A phenylalanine at the end of a helix, close to the C-terminus, was the most distinctive residue of the site on the target, LYR motif-containing protein 9 from Digenea. The binder was a nanobody, numbered here sequentially rather than by an antibody scheme. All complexes were modelled, so both the structures and the outcomes drawn from them were predictions, not measurements.

Target sequence: MSTPRTPLGLYLYLLRKVRQLPPDVQEHYRHHIRQQFNSHADEDDAGRIQQIIHKAVDDMNWLLKKVRIEFTKNLF

Starting nanobody: EVQLVESGGGLVQAGGSLRLSCAASGRTSGILAMGWFRQAPGKERTFVARIKWKDGSTYYADSVKGRFTISRDNAKNTVYLQMNSLKPEDTAIYYCAALVEVSPDEDEFYWGQGTQVTVSS

Predicted starting complex, target first:
Amino acid sequence: MSTPRTPLGLYLYLLRKVRQLPPDVQEHYRHHIRQQFNSHADEDDAGRIQQIIHKAVDDMNWLLKKVRIEFTKNLF
Amino acid sequence: EVQLVESGGGLVQAGGSLRLSCAASGRTSGILAMGWFRQAPGKERTFVARIKWKDGSTYYADSVKGRFTISRDNAKNTVYLQMNSLKPEDTAIYYCAALVEVSPDEDEFYWGQGTQVTVSS
């Protein structure tokens, strides 16, 4: 799945990534993502939008990395 | 999409044994590895064991080595966790997980619902 370039693409990307988190925290992160989108709904500066997207993707990837670390050790 | 269903949890006395199963269904052709995590009440989820799907190689957390054995049945897309010499510290919800290649250079994690294991002293 490619890195999102738009707010809607980011929203869908993050919701798909939340499914990879352990079941007990998924609803918490779904609500967090929804709240962040509502709080940035009026943003129209292209540079600022790209900064928000980049940070949100990096934060989610860091979180998934923590979940995966021992499971993927010596896997490849 | 892959669905994972755990079974085999229950109540057992210390020193006893249980065998957990996790069956994968759906688009299972891309499974790279399957394994187990566990979470005791109020604690962080920790890794238990995983098995590579192609060659069957295993990896275990130090706390379970020698007591737990992970195995697989590729034909049934099922992973097993044989838990021997159980201790009260092994009490947790056990979650099955799978790493699945969904496209070139892209993999995704899938999770089961969890099965409770309770080890009484």

In the starting model, this phenylalanine, F71, was surrounded by the binder's A33, F37, F47, R50, L99 and F109. CDR2 met the target's tail at K73 and L75, while the framework residues R45, Y95 and W111 covered the target's Q20 to D24. Each variant was built on the best design so far and compared with it.

## Positions 35 and 50

With G35->I/R50->I, the modelled interface deteriorated sharply. G35 in CDR1 had grazed the target's F71, while R50 in CDR2 had lain against F71 and L75 and hydrogen-bonded to the target backbone. The variant could not be placed reliably, and the two mutations could not be judged separately.

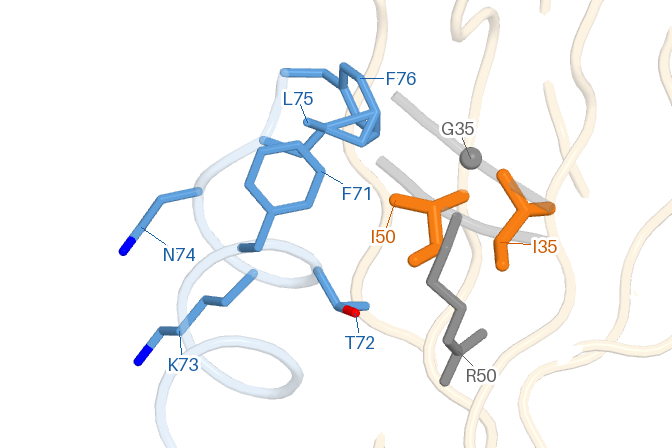
G35->I/R50->I beside target F71 to F76, with old side chains in gray, new ones in orange and target residues in blue. Throughout, dashed lines are the polar contacts of just the one model drawn; the description keeps to bonds found in a majority of the models.

## Position 109

F109->D in CDR3 also caused a large deterioration, leaving no dependable model of the complex. The phenylalanine had rested on the target's F71 and formed a backbone hydrogen bond to Q20. A short, charged side chain was probably costly to bury against an aromatic ring.

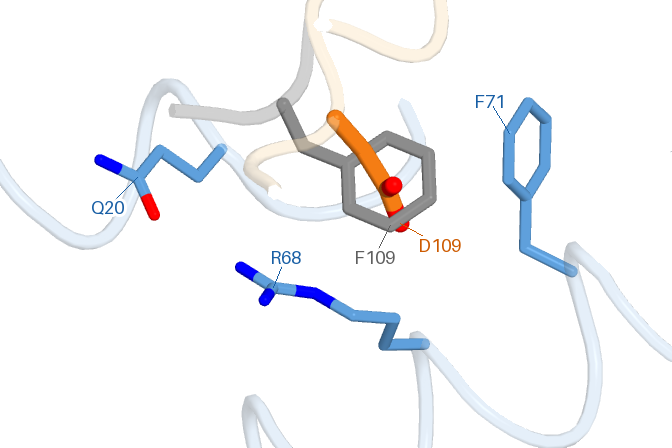
F109->D with target Q20, R68 and F71.

## Position 50

R50->V left the modelled interface about as good as before. Valine gave up the hydrogen bonds to the backbone of target F71 and K73 but still touched F71 and L75. Nonpolar contact may have sufficed, although new contacts elsewhere, including a salt bridge from binder E1 to target R16, could have compensated.

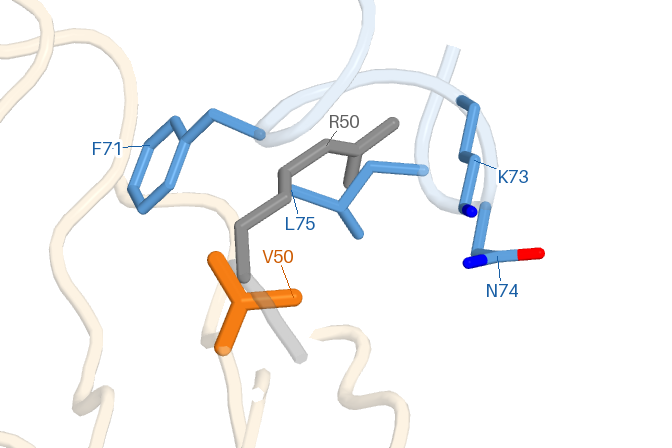
R50->V with target F71, K73, N74 and L75.

## Positions 106 and 109

The modelled interface deteriorated with E106->Q/F109->I. Position 106 lost its hydrogen bond to the backbone of target M1. Isoleucine kept the backbone bond to target Q20 but lay against V67 and R68 instead of F71, perhaps because it was too short to reach the ring.

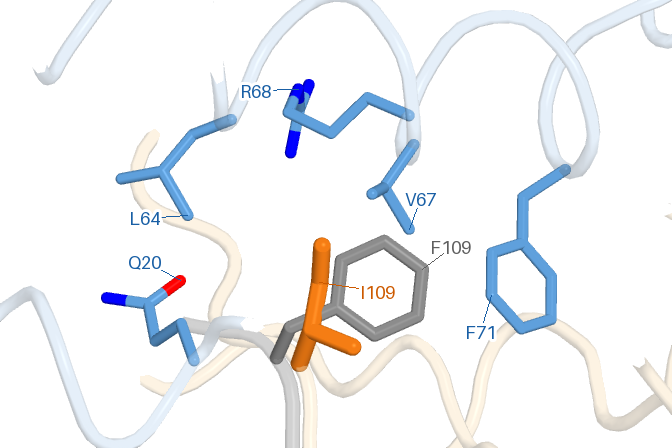
F109->I with target Q20, V67, R68 and F71.

## Positions 107 and 109

D107->E/F109->M improved the modelled interface and was carried forward. Methionine kept the contacts with target Q20 and F71 and added R68, plausibly because its flexible chain could follow the helix surface. Position 107 lost its salt bridge to R68, and binder E106 its bond to target M1, so neither seemed indispensable. The credit could not be divided between the mutations.

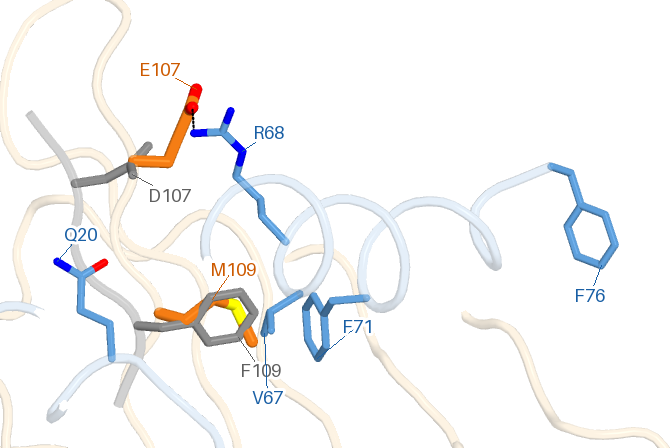
D107->E/F109->M with target Q20, V67, R68 and F71.

## Positions 99 and 108

L99->Y/E108->D, both in CDR3, made the modelled interface deteriorate. Tyrosine extended leucine's contacts with target R68 and F71 to T72 and L75. Aspartate still touched target Q20, and added a hydrogen bond to it and a salt bridge to K17. These gains did not explain the result.

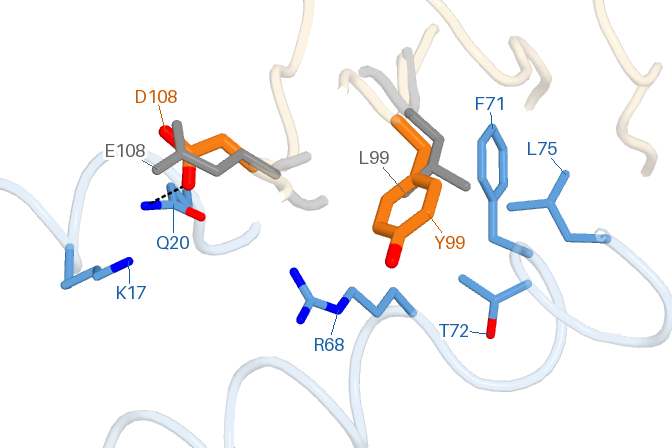
L99->Y/E108->D with target K17, Q20, R68, F71, T72 and L75.

## Position 108

E108->A made no appreciable difference. Alanine touched the target's Q20 as glutamate had, suggesting that the acid contributed little. Elsewhere, binder E106 gained a salt bridge to target K17, while M109 lost its backbone bond to Q20.

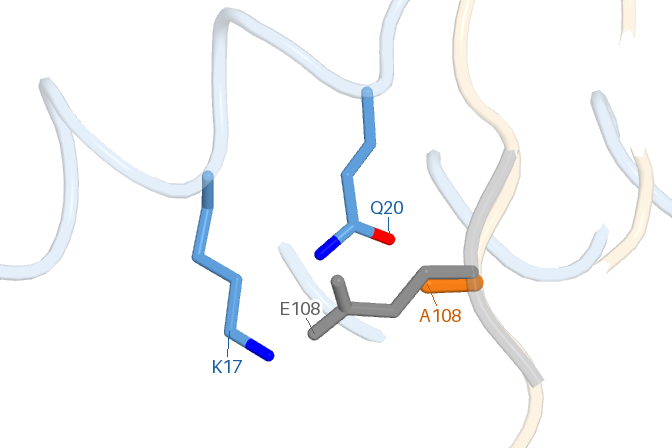
E108->A with target K17 and Q20.

## Positions 108 and 109

A steep deterioration followed E108->T/M109->L, and no reliable binding arrangement emerged. The original pair had spanned target Q20, R68 and F71. Both replacements were branched and shorter, which may have suited that surface poorly, but neither was tested alone.

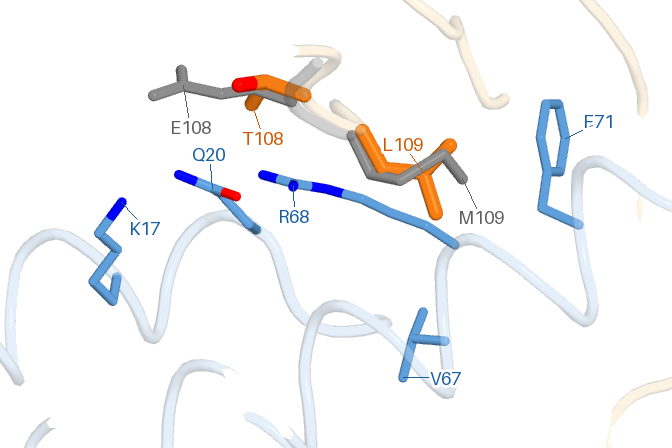
E108->T/M109->L with target K17, Q20, V67, R68 and F71.

## Position 50

With R50->K, the modelled interface improved, and the mutation was kept. In the best design so far, arginine had been bonding to the backbone of target N74. Lysine bonded to the backbone of F71 and K73, as arginine had at the start, and still lay against F71 and L75. Its compact charged tip may have fitted the carbonyls at the helix end better than a broad guanidinium group.

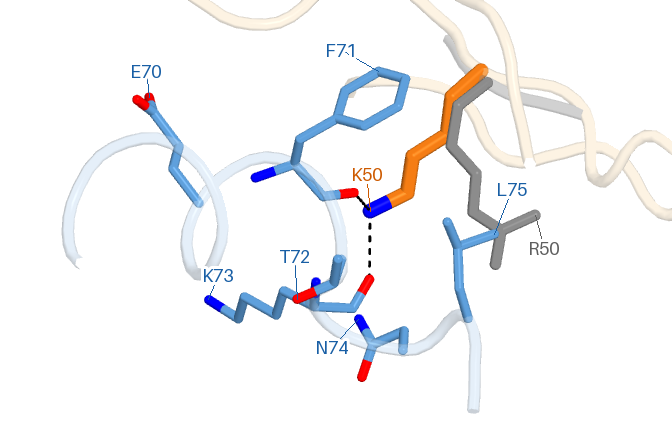
R50->K with target E70 to L75.

## Position 35

G35->R caused the modelled interface to deteriorate severely, with no trustworthy placement on the target. Glycine had only skimmed the target's F71, and a long, charged side chain probably crowded the space that the ring occupied.

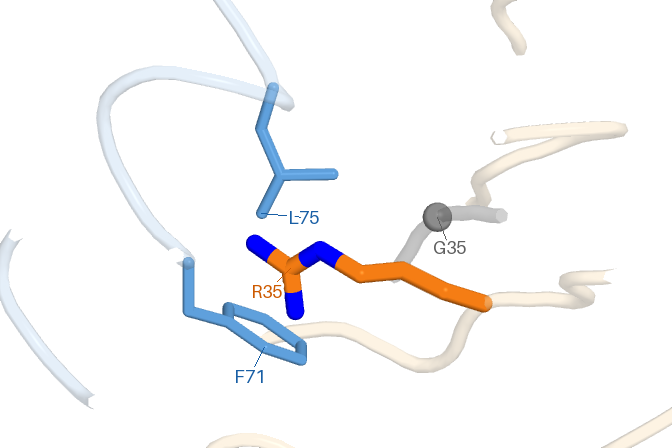
G35->R with target F71 and L75.

## Positions 35 and 108

Under G35->A/E108->I, the deterioration was again large. Alanine pressed on the target's F71, and isoleucine kept the contact with Q20, but binder K50 lost its contact with F71 and its bond to K73. Even a methyl group at 35 may have displaced the ring, although the isoleucine could also have been responsible.

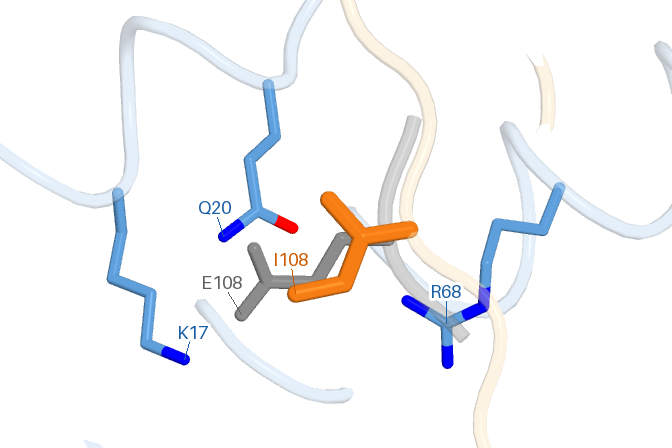
E108->I with target K17, Q20 and R68.

## Positions 50 and 59

The modelled interface deteriorated with K50->R/Y59->L. Arginine touched only F71 on the target, without lysine's backbone bonds or L75 contact. The CDR2 tyrosine had bonded to the backbone of target N74 and rested on N74 and L75, whereas leucine merely brushed K73. Both changes appeared to loosen the hold on the tail.

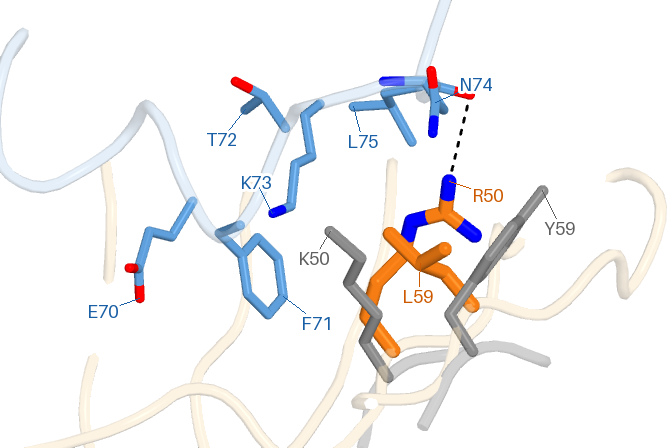
K50->R/Y59->L with target E70 to L75.

## Positions 52 and 101

K52->N/E101->K improved the modelled interface and became the best design so far. In CDR2, asparagine gave up lysine's hydrogen bond to the backbone of target L75 but lay against both L75 and F76. Binder M109 also reached target V67. A short, neutral side chain may have suited the nonpolar tail. Position 101 made no lasting contact either way, but its charge reversal could have contributed.

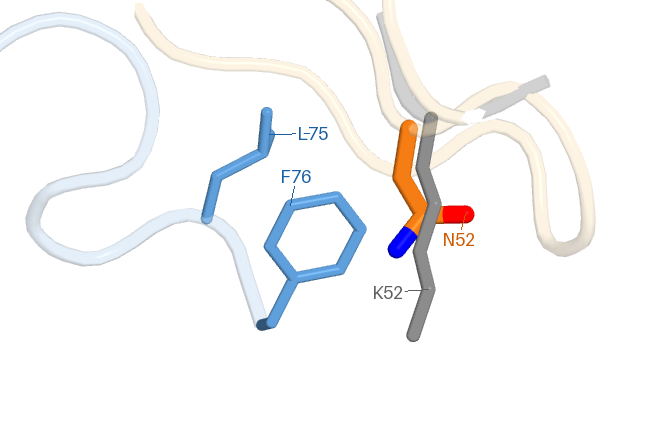
K52->N with target L75 and F76.

## Positions 59 and 107

Y59->Q/E107->L led to a deterioration that the contacts did not account for. Glutamine touched the target's N74 as tyrosine had, and leucine, like glutamate, remained at the fringe of target Q20 and R68.

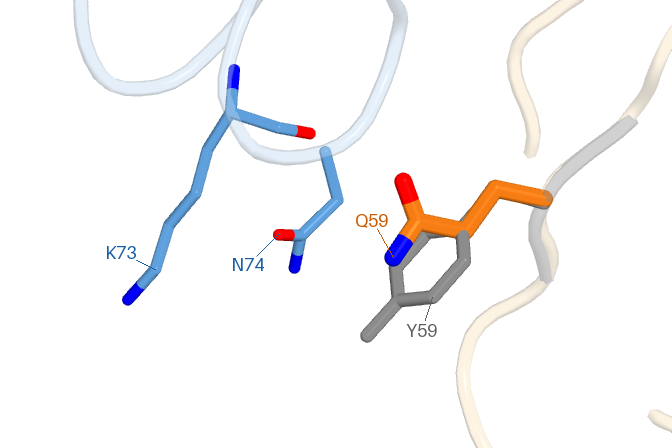
Y59->Q with target K73 and N74.

## Positions 52 and 57

With N52->D/S57->G, the modelled interface deteriorated. Position 52 lost target L75 and F76, position 57 lost its faint contact with L75, and binder M109 left target V67. A carboxylate was probably unwelcome beside the nonpolar tail, though the glycine may have shared the blame.

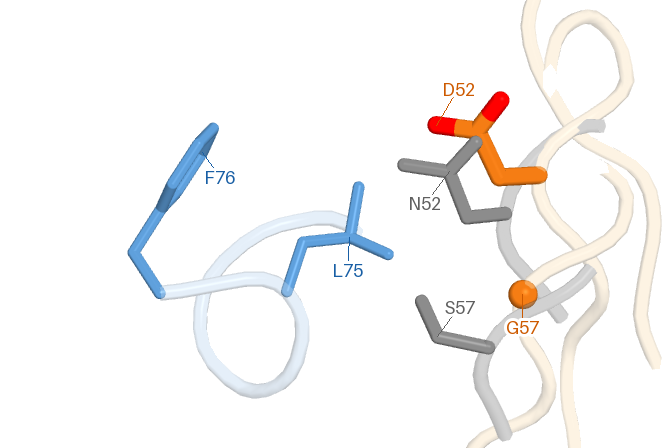
N52->D/S57->G with target L75 and F76.

## Position 51

The modelled interface was essentially unchanged by I51->V. Both side chains at this CDR2 position made only glancing contact with the target's L75, so removing one carbon presumably cost little.

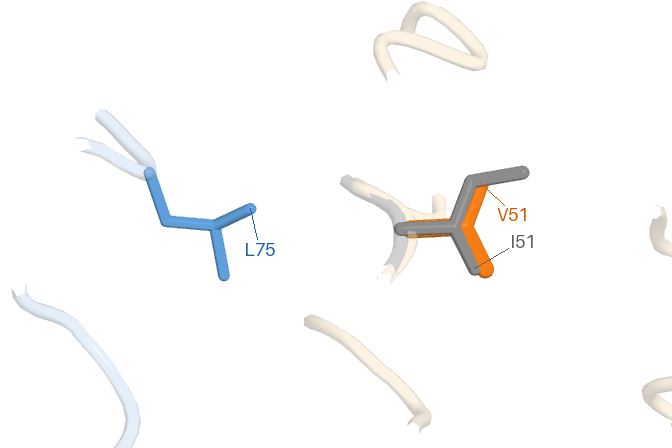
I51->V with target L75.

## Positions 50 and 59

K50->F/Y59->T brought a marked deterioration. Phenylalanine still touched target F71 and L75 but could not make lysine's backbone bonds, while threonine kept the contact with target N74 and added a bond to its backbone. Since valine at 50 had been tolerated without such bonds, the bulk of the new ring or the loss of the tyrosine seemed a likelier cause.

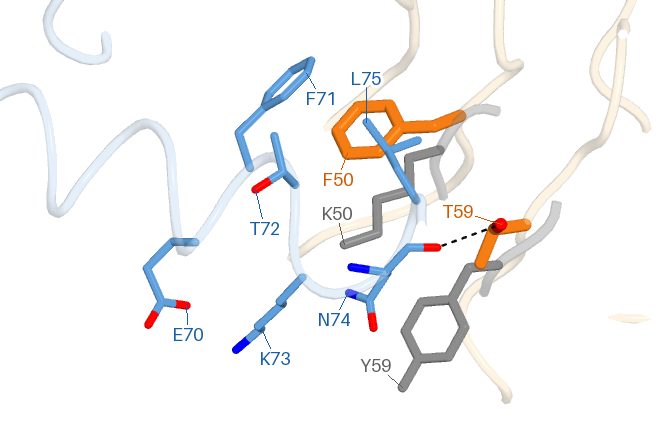
K50->F/Y59->T with target E70 to L75.

## Position 52

N52->G made the modelled interface deteriorate. Glycine lost the contacts with target L75 and F76, and a new contact between binder A97 and target F71 did not make up for it. This single mutation suggested that the asparagine helped to support the tail or to shape CDR2.

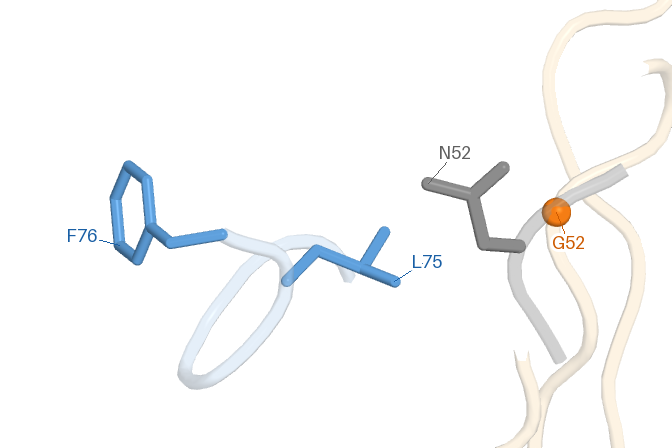
N52->G with target L75 and F76.

## Positions 32 and 108

L32->M/E108->Q left the modelled interface at much the same level. Methionine in CDR1 turned a marginal contact with target F76 into a fuller one, and glutamine still touched target Q20. Binder M109, however, lost its bond to Q20 and its contact with V67, which may have offset any gain.

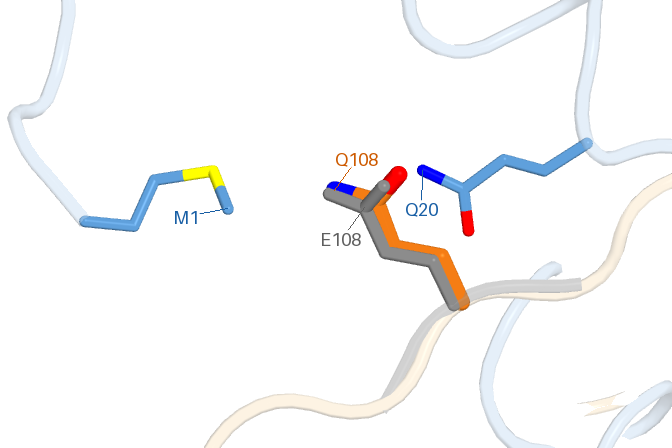
E108->Q with target M1 and Q20.

## The resulting design

The best design overall carried R50->K/K52->N/E101->K/D107->E/F109->M. Its modelled interface was greatly improved over the start, although it was predicted with only moderate confidence.

Final nanobody: EVQLVESGGGLVQAGGSLRLSCAASGRTSGILAMGWFRQAPGKERTFVAKINWKDGSTYYADSVKGRFTISRDNAKNTVYLQMNSLKPEDTAIYYCAALVKVSPDEEEMYWGQGTQVTVSS

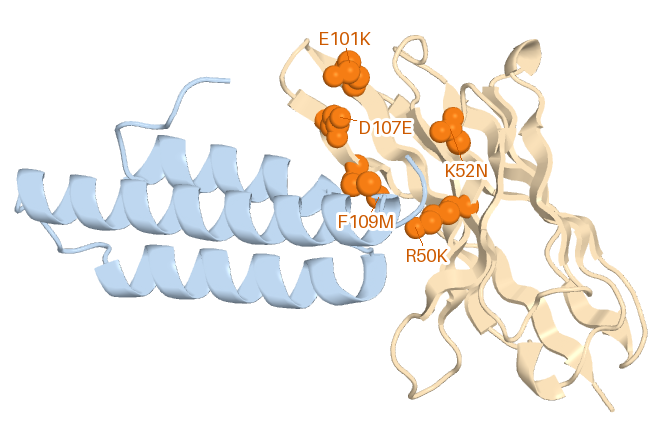
The whole final complex, with the target in pale blue, the binder in pale orange and the side chains that differ from the start as orange spheres.

The predictions favored a binder that enclosed the target's F71 with A33, F37, L99, the stem of K50 and a long nonpolar side chain at 109. Methionine at 109 was part of an improvement, aspartate was strongly disfavored, and isoleucine and leucine appeared only in poorer pairs. Position 35 was best left as glycine, since every variant with a side chain there deteriorated sharply.

Along the target's tail, the predictions favored lysine at binder position 50 to bond to the backbone, asparagine at 52 against L75 and F76, and tyrosine at 59 beside N74. They argued against glycine at 52 and, less directly, against an acid there or an aromatic ring at 50. Binder R45, Y95 and W111 held the target's Q20 to D24 but were never mutated. Position 108 tolerated alanine or glutamine, and additional contacts or salt bridges did not by themselves signal better predicted binding.